The binder in this example covers a surface of the iron-sulfur cluster assembly accessory protein from Sulfobacillus that is built mostly of β-strands, together with nearby loops and a little helix. All structures and effects on binding described here come from computation, not experiment.

Target sequence: MAMNLVITPEAEEALSRLAENKRADYVRIAAAQTCGCGSIGYRMHWEEERSPDDAVVEARGLALLVDPDSQPHLDGGIIDYKKSELSEGFFISNPNAPQGGCGCGGH

Starting binder sequence: NLLSDLNGYIVNDPYGGTMTFPLSKEEINEKDFESEKDILSVLKDISIELKKNDYDFDKVYKKLSKKYSKKKLRFIKKILKKLKKKYLSQ

The predicted pose of the binder on its target:
């Protein structure tokens, strides 16, 4: 159940701040391929329950859960925290994620 | 305070861009969407259209209004309003 996630110093600081004001026992990171040529979307949210099949990543006093369906999209990934022009928050990328072709409809 | 507590959607587009949408589950009426993938796909469209139209939020809303149902447009309007506020405050 070991996942290779790189957590940047900026993301570690953000996670430490979250750990000071926990809303739940866990943080779940979910990943899914979106429609439109291999785009991967991610979601982070507080989670009360853990499954034995979840991968667990410990970071700065938080347990990050990744369900089995999400694990291939996140393994080898990078969790960062940035401020951009339109958003401030966690940024997730995975250079090793499978590049899904244009398999969704609407082409 | 912050939705930036944690909850958010992170969308990569096919042009190598990434956009984070600070949205909680409570802010999304899940009955308007068929799945998490559906929500993520709408957010991806917002990201793409903003880039294509040089962050002209009114133009983007107008374009998306021709593509999506009224229920999804309420969600899109809410997101565009949040992003516009953040964009103009920089």
């Amino acid at each position: 159940m070991a996942m290779n996630l790189v957590i940047t110093p900026e993301a570690e600081e953000a996670l430490s701040r979250l750990a000071e004001n926990k809303r739940a026992d866990y943080v779940r990171i979910a990943a899914a391929q979106t429609c439109g040529c291999g785009s991967i979307g991610y979601r982070m949210h507080w989670e009360e329950e853990r499954s034995p099949d979840d991968a667990v990543v410990e970071a700065r006093g938080l347990a990050l859960l990744v369900d089995p369906d999400s694990q291939p999209h996140l393994d080898g990934g990078i969790i960062d925290y940035k401020k951009s022009e339109l958003s401030e928050g966690f940024f997730i990328s995975n250079p090793n994620a499978p590049q899904g072709g244009c398999g969704c409809g609407g082409h | 305070n912050l939705l930036s507590d944690l909850n958010g959607y992170i969308v990569n587009d096919p042009y190598g861009g990434t956009m984070t949408f600070p949205l909680s589950k409570e802010e999304i009426n899940e009955k308007d969407f068929e799945s998490e993938k559906d929500i993520l796909s709408v957010l991806k469209d917002i990201s793409i259209e903003l880039k294509k139209n040089d962050y002209d939020f009114d133009k983007v809303y107008k374009k998306l209004s021709k593509k999506y149902s009224k229920k999804k447009l309420r969600f899109i309007k809410k997101i565009l309003k949040k992003l516009k506020k953040k964009y103009l405050s920089q």

Each mutant is made from, and compared with, the best design so far, called the baseline.

D5W/N7R is predicted to impair binding. It puts a bulky aromatic in a binder loop and a positive charge in the first strand. Neither this mutant nor the starting design docks reliably, so contacts cannot explain the difference, and the starting design remains the baseline.

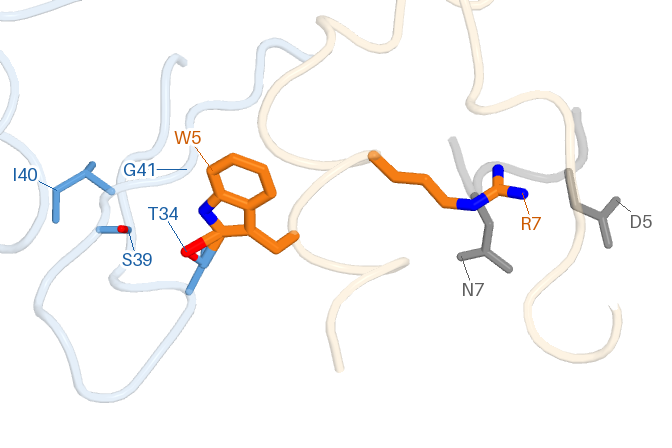
D5W/N7R near target Thr34, Ser39, Ile40 and Gly41, with the old binder laid onto the new pose; old side chains are gray, new ones orange and target residues blue. In every panel, a dashed line is a polar contact in that particular model; the text follows the consensus of the predictions, so the two can differ.

E36D is predicted to improve binding. Asp36, in the binder's first helix, keeps the negative charge on a shorter side chain and forms a salt bridge with target Arg43. The shorter reach may position the charge better, although there is no dependable pose with glutamate to compare. This mutant becomes the baseline.

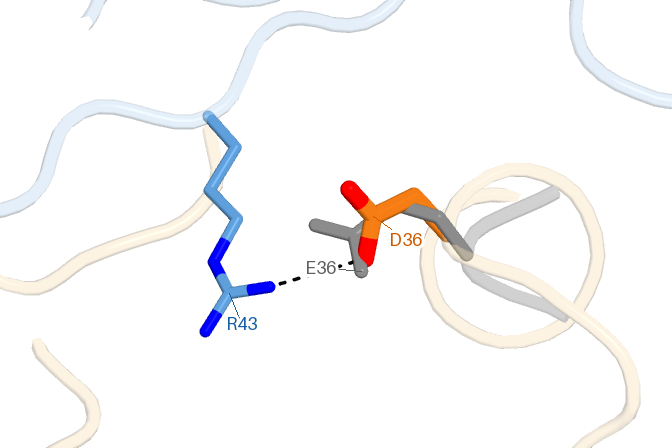
E36D beside target Arg43.

For Y9W/P22N, the prediction is greatly improved binding. In the binder's first strand, Trp9 gives up the tyrosine's hydrogen bond to target Arg43 but still lies against it, and a broad indole ring is a good partner for arginine. In the second strand, Asn22 donates a hydrogen bond to the backbone of target Glu88, where proline had no lasting contact. Binder Lys37 leaves target Thr34. Either mutation could account for the gain, and both are kept.

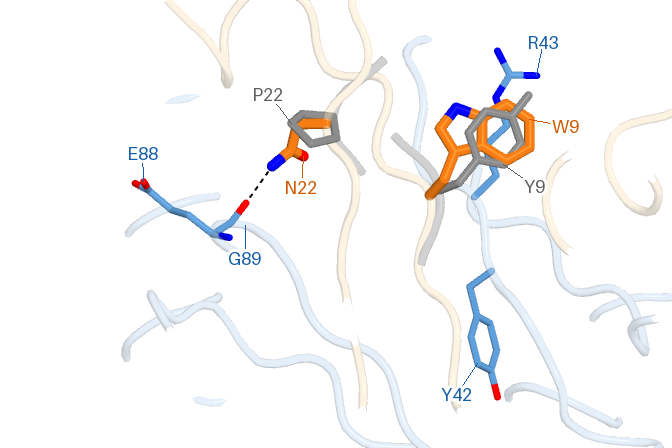
Y9W/P22N with target Tyr42, Arg43, Glu88 and Gly89.

N22T/E30D is predicted to impair binding. Binder Thr22 only grazes target Glu88, while Asp30, in a binder loop, loses the glutamate's salt bridge to target Arg43. Both side chains may simply be too short. Binder Asn7 also lets go of Arg43, and a new hydrogen bond from binder Lys86 to the backbone of target Leu86 evidently does not compensate. The baseline stands.

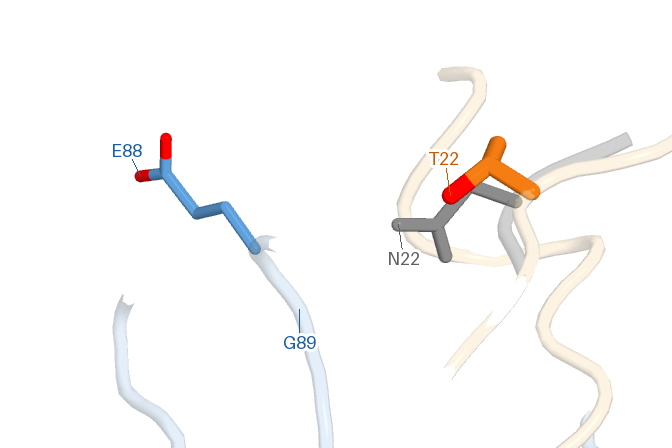
N22T beside target Glu88 and Gly89.

N12F/K86F is predicted to weaken binding. Asn12, in the binder's first strand, hydrogen-bonds through its side chain to the backbones of target Ile40 and Ile92, and through its backbone to Ser39. Phenylalanine keeps none of these bonds. Their loss probably outweighs the wider packing of Phe86, in the binder's third helix, against target Lys83, Glu85, Leu86 and Ser87. Neither mutation is kept.

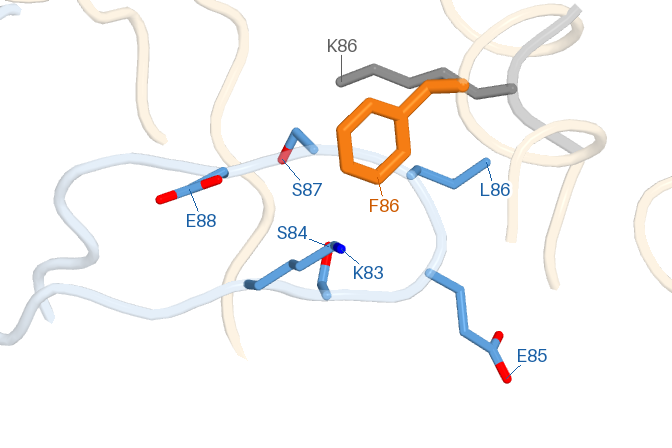
K86F with target Lys83, Glu85, Leu86 and Ser87.

G8T/T20A/S47Y is predicted to improve binding. Binder Thr8 retains glycine's backbone pairing with target Met44. Ala20, in the second strand, loses a hydrogen bond to the backbone of target Phe90 but keeps its contacts with Ser87 and Phe91. Binder position 47 stays clear of the target. No new contact explains the gain, though threonine favors strands more than glycine does and may steady the pairing. All three mutations join the baseline.

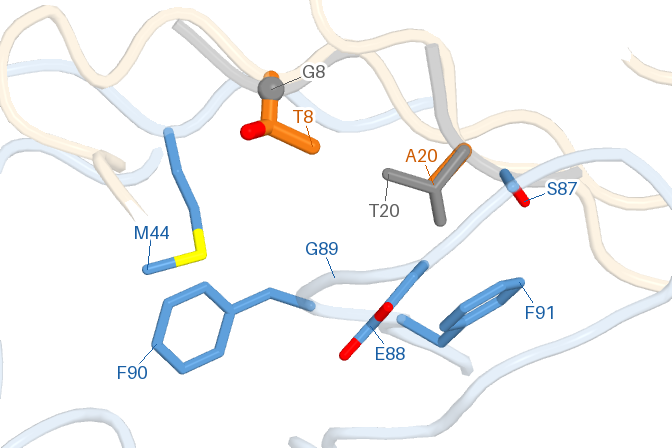
G8T and T20A with target Met44, Ser87, Phe90 and Phe91.

W9D is predicted to impair binding severely. Without the binder's tryptophan against target Arg43, the complex no longer has a reliable pose. Aspartate might seem a natural partner for arginine, but this single mutation suggests that ring surface matters more here than opposite charge. Trp9 stays.

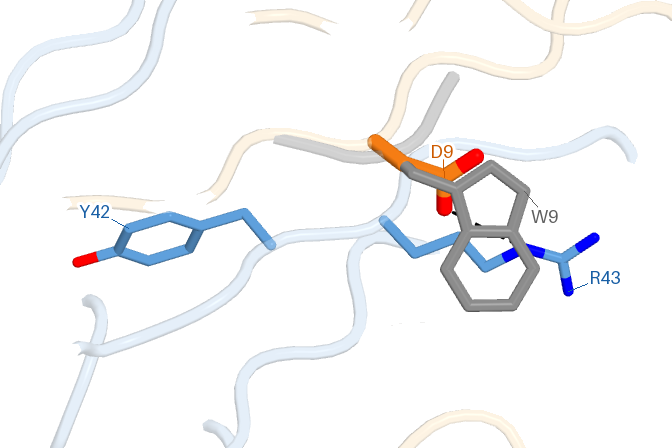
W9D beside target Tyr42 and Arg43.

L2P/Y87K leaves predicted binding essentially unchanged. Binder position 2 makes no lasting contact with either side chain. Lys87, in the third helix, packs against target Leu86 as tyrosine did and adds a salt bridge to Glu85. That bridge brings no evident net benefit, perhaps because water competes for the charges, and the baseline is retained.

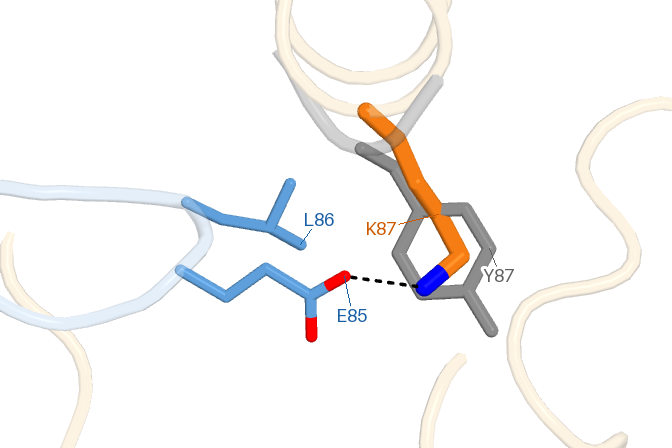
Y87K beside target Glu85 and Leu86.

I10R/L40I/K44I is predicted to impair binding. Binder Arg10 keeps the backbone pairing with target Tyr42 but loses isoleucine's contact with Ile92, and its charge seems ill suited to these hydrophobic neighbors. In the first helix, Ile40 and Ile44 touch more target residues, while the lysine's hydrogen bonds to target Thr34 and Ser39 vanish. The pose shifts and binder Asn12 rearranges its bonds, so no single mutation can be blamed. All are discarded.

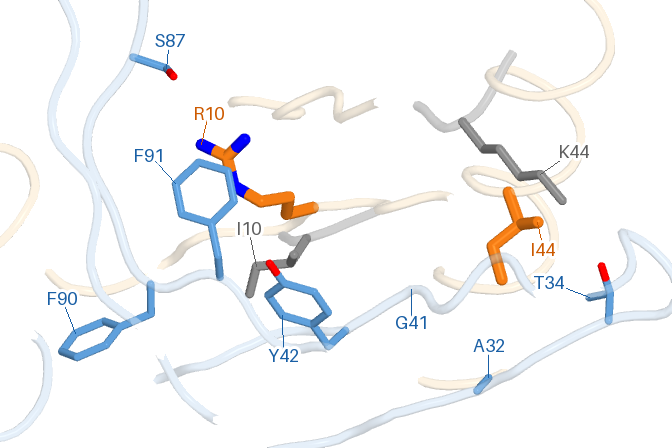
I10R and K44I with target Ala32, Thr34, Gly41, Tyr42 and Phe91.

With D13S/K44L, binding is predicted to improve. Binder Asp13 only brushed target Ser39, and serine makes no lasting contact. Leu44 gives up the lysine's hydrogen bonds and sits lightly near target Thr34, Cys35 and Ser39, while binder Asn12 gains packing against target Ser93. The contacts offer little explanation, but the lysine's bonds are apparently dispensable. This mutant is the new baseline.

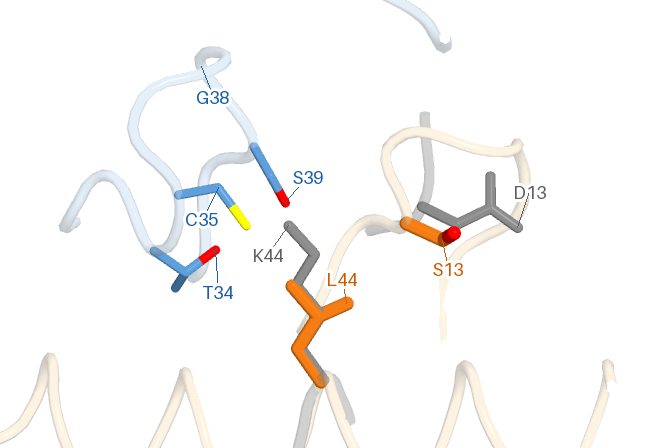
D13S/K44L with target Thr34, Cys35, Gly38 and Ser39.

L3K/S4K has no appreciable predicted effect. In the binder's N-terminal loop, Lys3 abandons the leucine's hydrophobic contacts with target Ala14, Leu18, Tyr81 and Phe90. Lys4 keeps a backbone hydrogen bond to target Trp46 and trades the one to Arg23 for packing. Despite its many neighbors, Leu3 appears to contribute little. The baseline does not change.

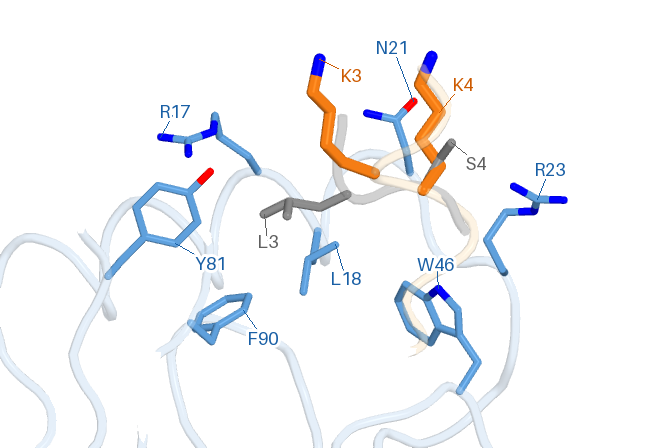
L3K/S4K with target Leu18, Arg23, Trp46, Tyr81 and Phe90.

A large predicted loss of binding follows N22Y/D36Y/K37Q. Binder Tyr22 makes more contacts than asparagine, spanning target Ser87 to Phe90, and Gln37 rests on target Ala32 as lysine did. Tyr36 settles against target Ala30 to Ala32 but forfeits the salt bridge to Arg43. That lost bridge is a plausible cause, though it is not tested alone. The mutant is set aside.

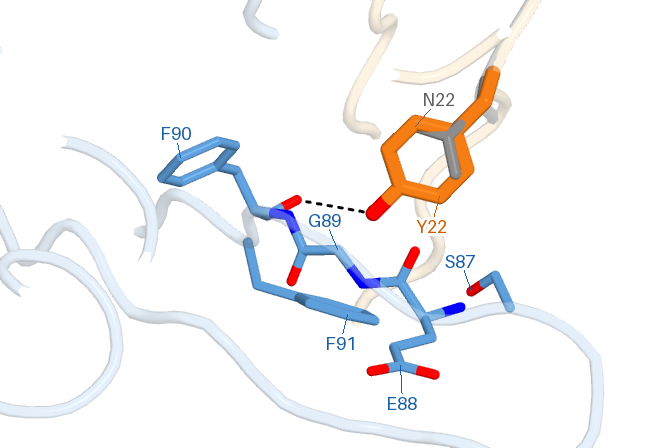
N22Y beside target residues Ser87 to Phe91.

L40K is predicted to impair binding. Leu40, in the binder's first helix, packs against target Gly41, whose lack of a side chain allows close approach. Lysine touches both Gly41 and Tyr42, but probably pays for bringing a charge into a sheltered spot near target Arg43. Leucine is retained.

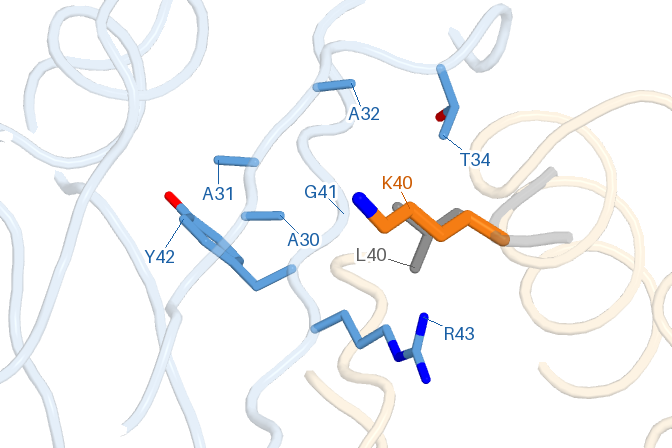
L40K with target Gly41, Tyr42 and Arg43.

T8Y/W9E is predicted to impair binding greatly. Binder Tyr8 preserves the pairing with target Met44 and adds packing against Gly89 and Phe90, and Glu9 forms a salt bridge with target Arg43. Nearby, binder Asp5 loses its bridge to target Arg23, and binder Leu6 leaves Met44. Given the result with aspartate, removal of the indole is the likelier cause. The baseline holds.

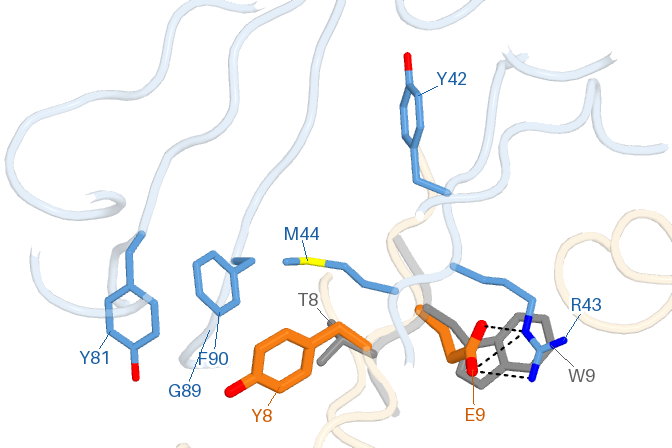
T8Y/W9E with target Arg43, Met44, Gly89 and Phe90.

Predicted binding stays about the same with S41R/L83M. Arg41, in the binder's first helix, keeps serine's hydrogen bond to the backbone of target Thr34 and adds some packing. Met83, in the third helix, covers target Leu86 as leucine did. Each replacement seems to do its predecessor's job, and neither is adopted.

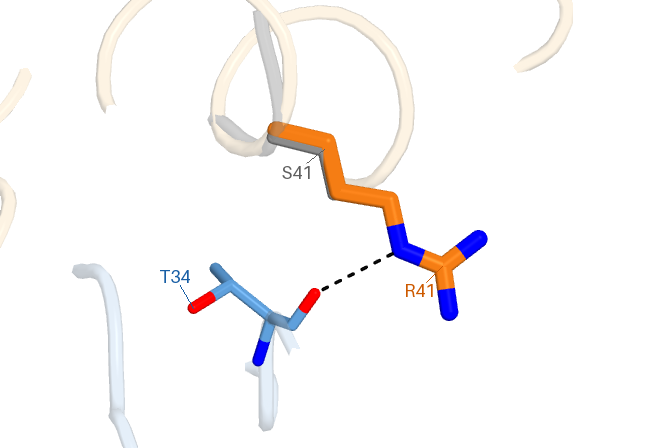
S41R beside target Thr34.

N1Q/A20K is predicted to weaken binding sharply. Binder position 1 has no lasting contact before or after, which points toward position 20. There, lysine reaches target Glu88 and Gly89 and still touches Phe91, but the backbone hydrogen bond to Ser87 disappears, as does the bond from binder Asn22 to Glu88. A long side chain may disturb a strand that accommodates alanine or threonine. The baseline is kept.

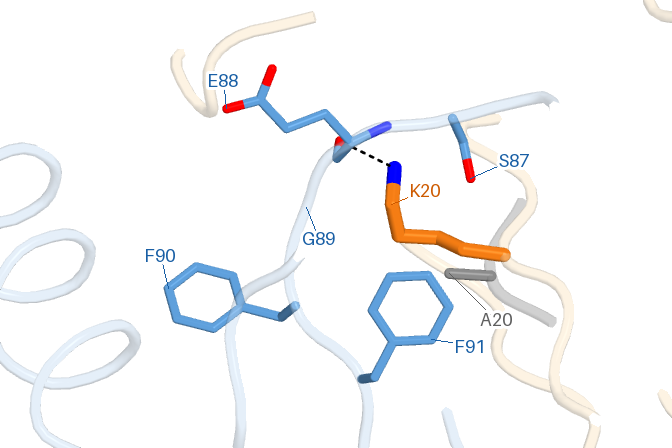
A20K with target Ser87, Glu88, Gly89 and Phe91.

S4Q/N7E/L40A is predicted to impair binding substantially. Binder Gln4 loses the backbone hydrogen bonds to target Arg23 and Trp46, Ala40 no longer covers target Gly41, and binder Leu6 withdraws from target Val27 and Met44. Binder Glu7 turns a hydrogen bond with target Arg43 into a salt bridge, which apparently cannot offset the lost packing and bonds. None of the mutations is carried forward.

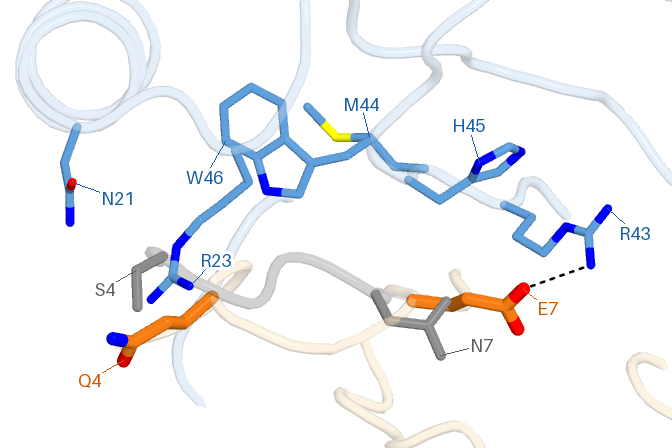
S4Q and N7E with target Arg23, Arg43, His45 and Trp46.

W9E/S41Q is predicted to impair binding markedly. Binder Gln41 moves its hydrogen bond from the backbone of target Thr34 to that of Cys35. Glu9 forms a salt bridge with target Arg43, but binder Asn7 loses its bond to that arginine and binder Ser4 its bond to target Trp46. Like the other acidic replacements at position 9, this one suggests that charge cannot stand in for the ring. The baseline remains.

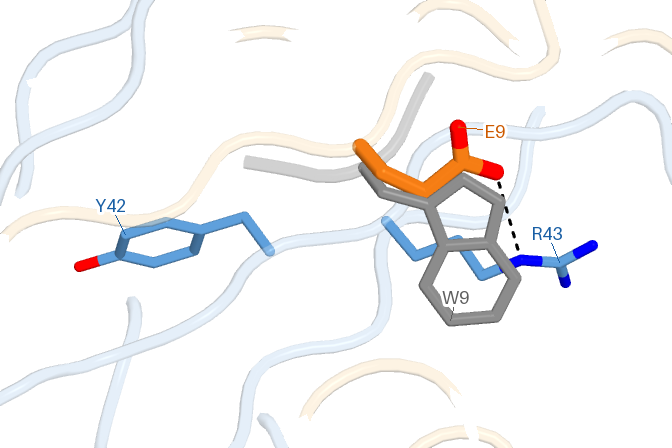
W9E beside target Tyr42 and Arg43.

The best design is therefore G8T/Y9W/D13S/T20A/P22N/E36D/K44L/S47Y. It has a confidently modelled interface and is predicted to bind far better than the starting design.

Its sequence: NLLSDLNTWIVNSPYGGTMAFNLSKEEINEKDFESDKDILSVLLDIYIELKKNDYDFDKVYKKLSKKYSKKKLRFIKKILKKLKKKYLSQ

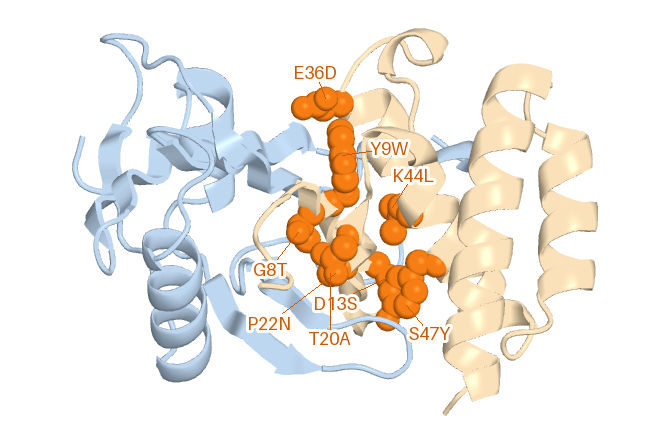
The final complex, with the target in pale blue, the binder in pale orange and side chains that differ from the start as orange spheres.

For this target, the predictions favor a binder strand that pairs with Tyr42 and Met44 through its backbone at positions 10 and 8. Along it, they favor a large aromatic at binder position 9 against target Arg43, a hydrophobic residue at 10 against Tyr42, Phe91 and Ile92, and an asparagine at 12 to bond with the target backbone. Target Arg43 is further held by binder Asn7, Glu30 and Asp36. The binder's second strand does best with a small residue at 20 and asparagine at 22, facing target Ser87, Glu88 and Phe91, and its first helix with leucine at 40 over target Gly41. Binder Leu6 and the third helix supply further packing, the latter around target Leu86, while positions 3, 83 and 87 appear tolerant.

The predictions disfavor an acid at binder position 9 and lysine at 40 and, less certainly, a long charged side chain at 10 or 20 or an aromatic at 12 or 36. Extra contacts and salt bridges offer no dependable gain when they come at the cost of existing packing or hydrogen bonds to the backbone.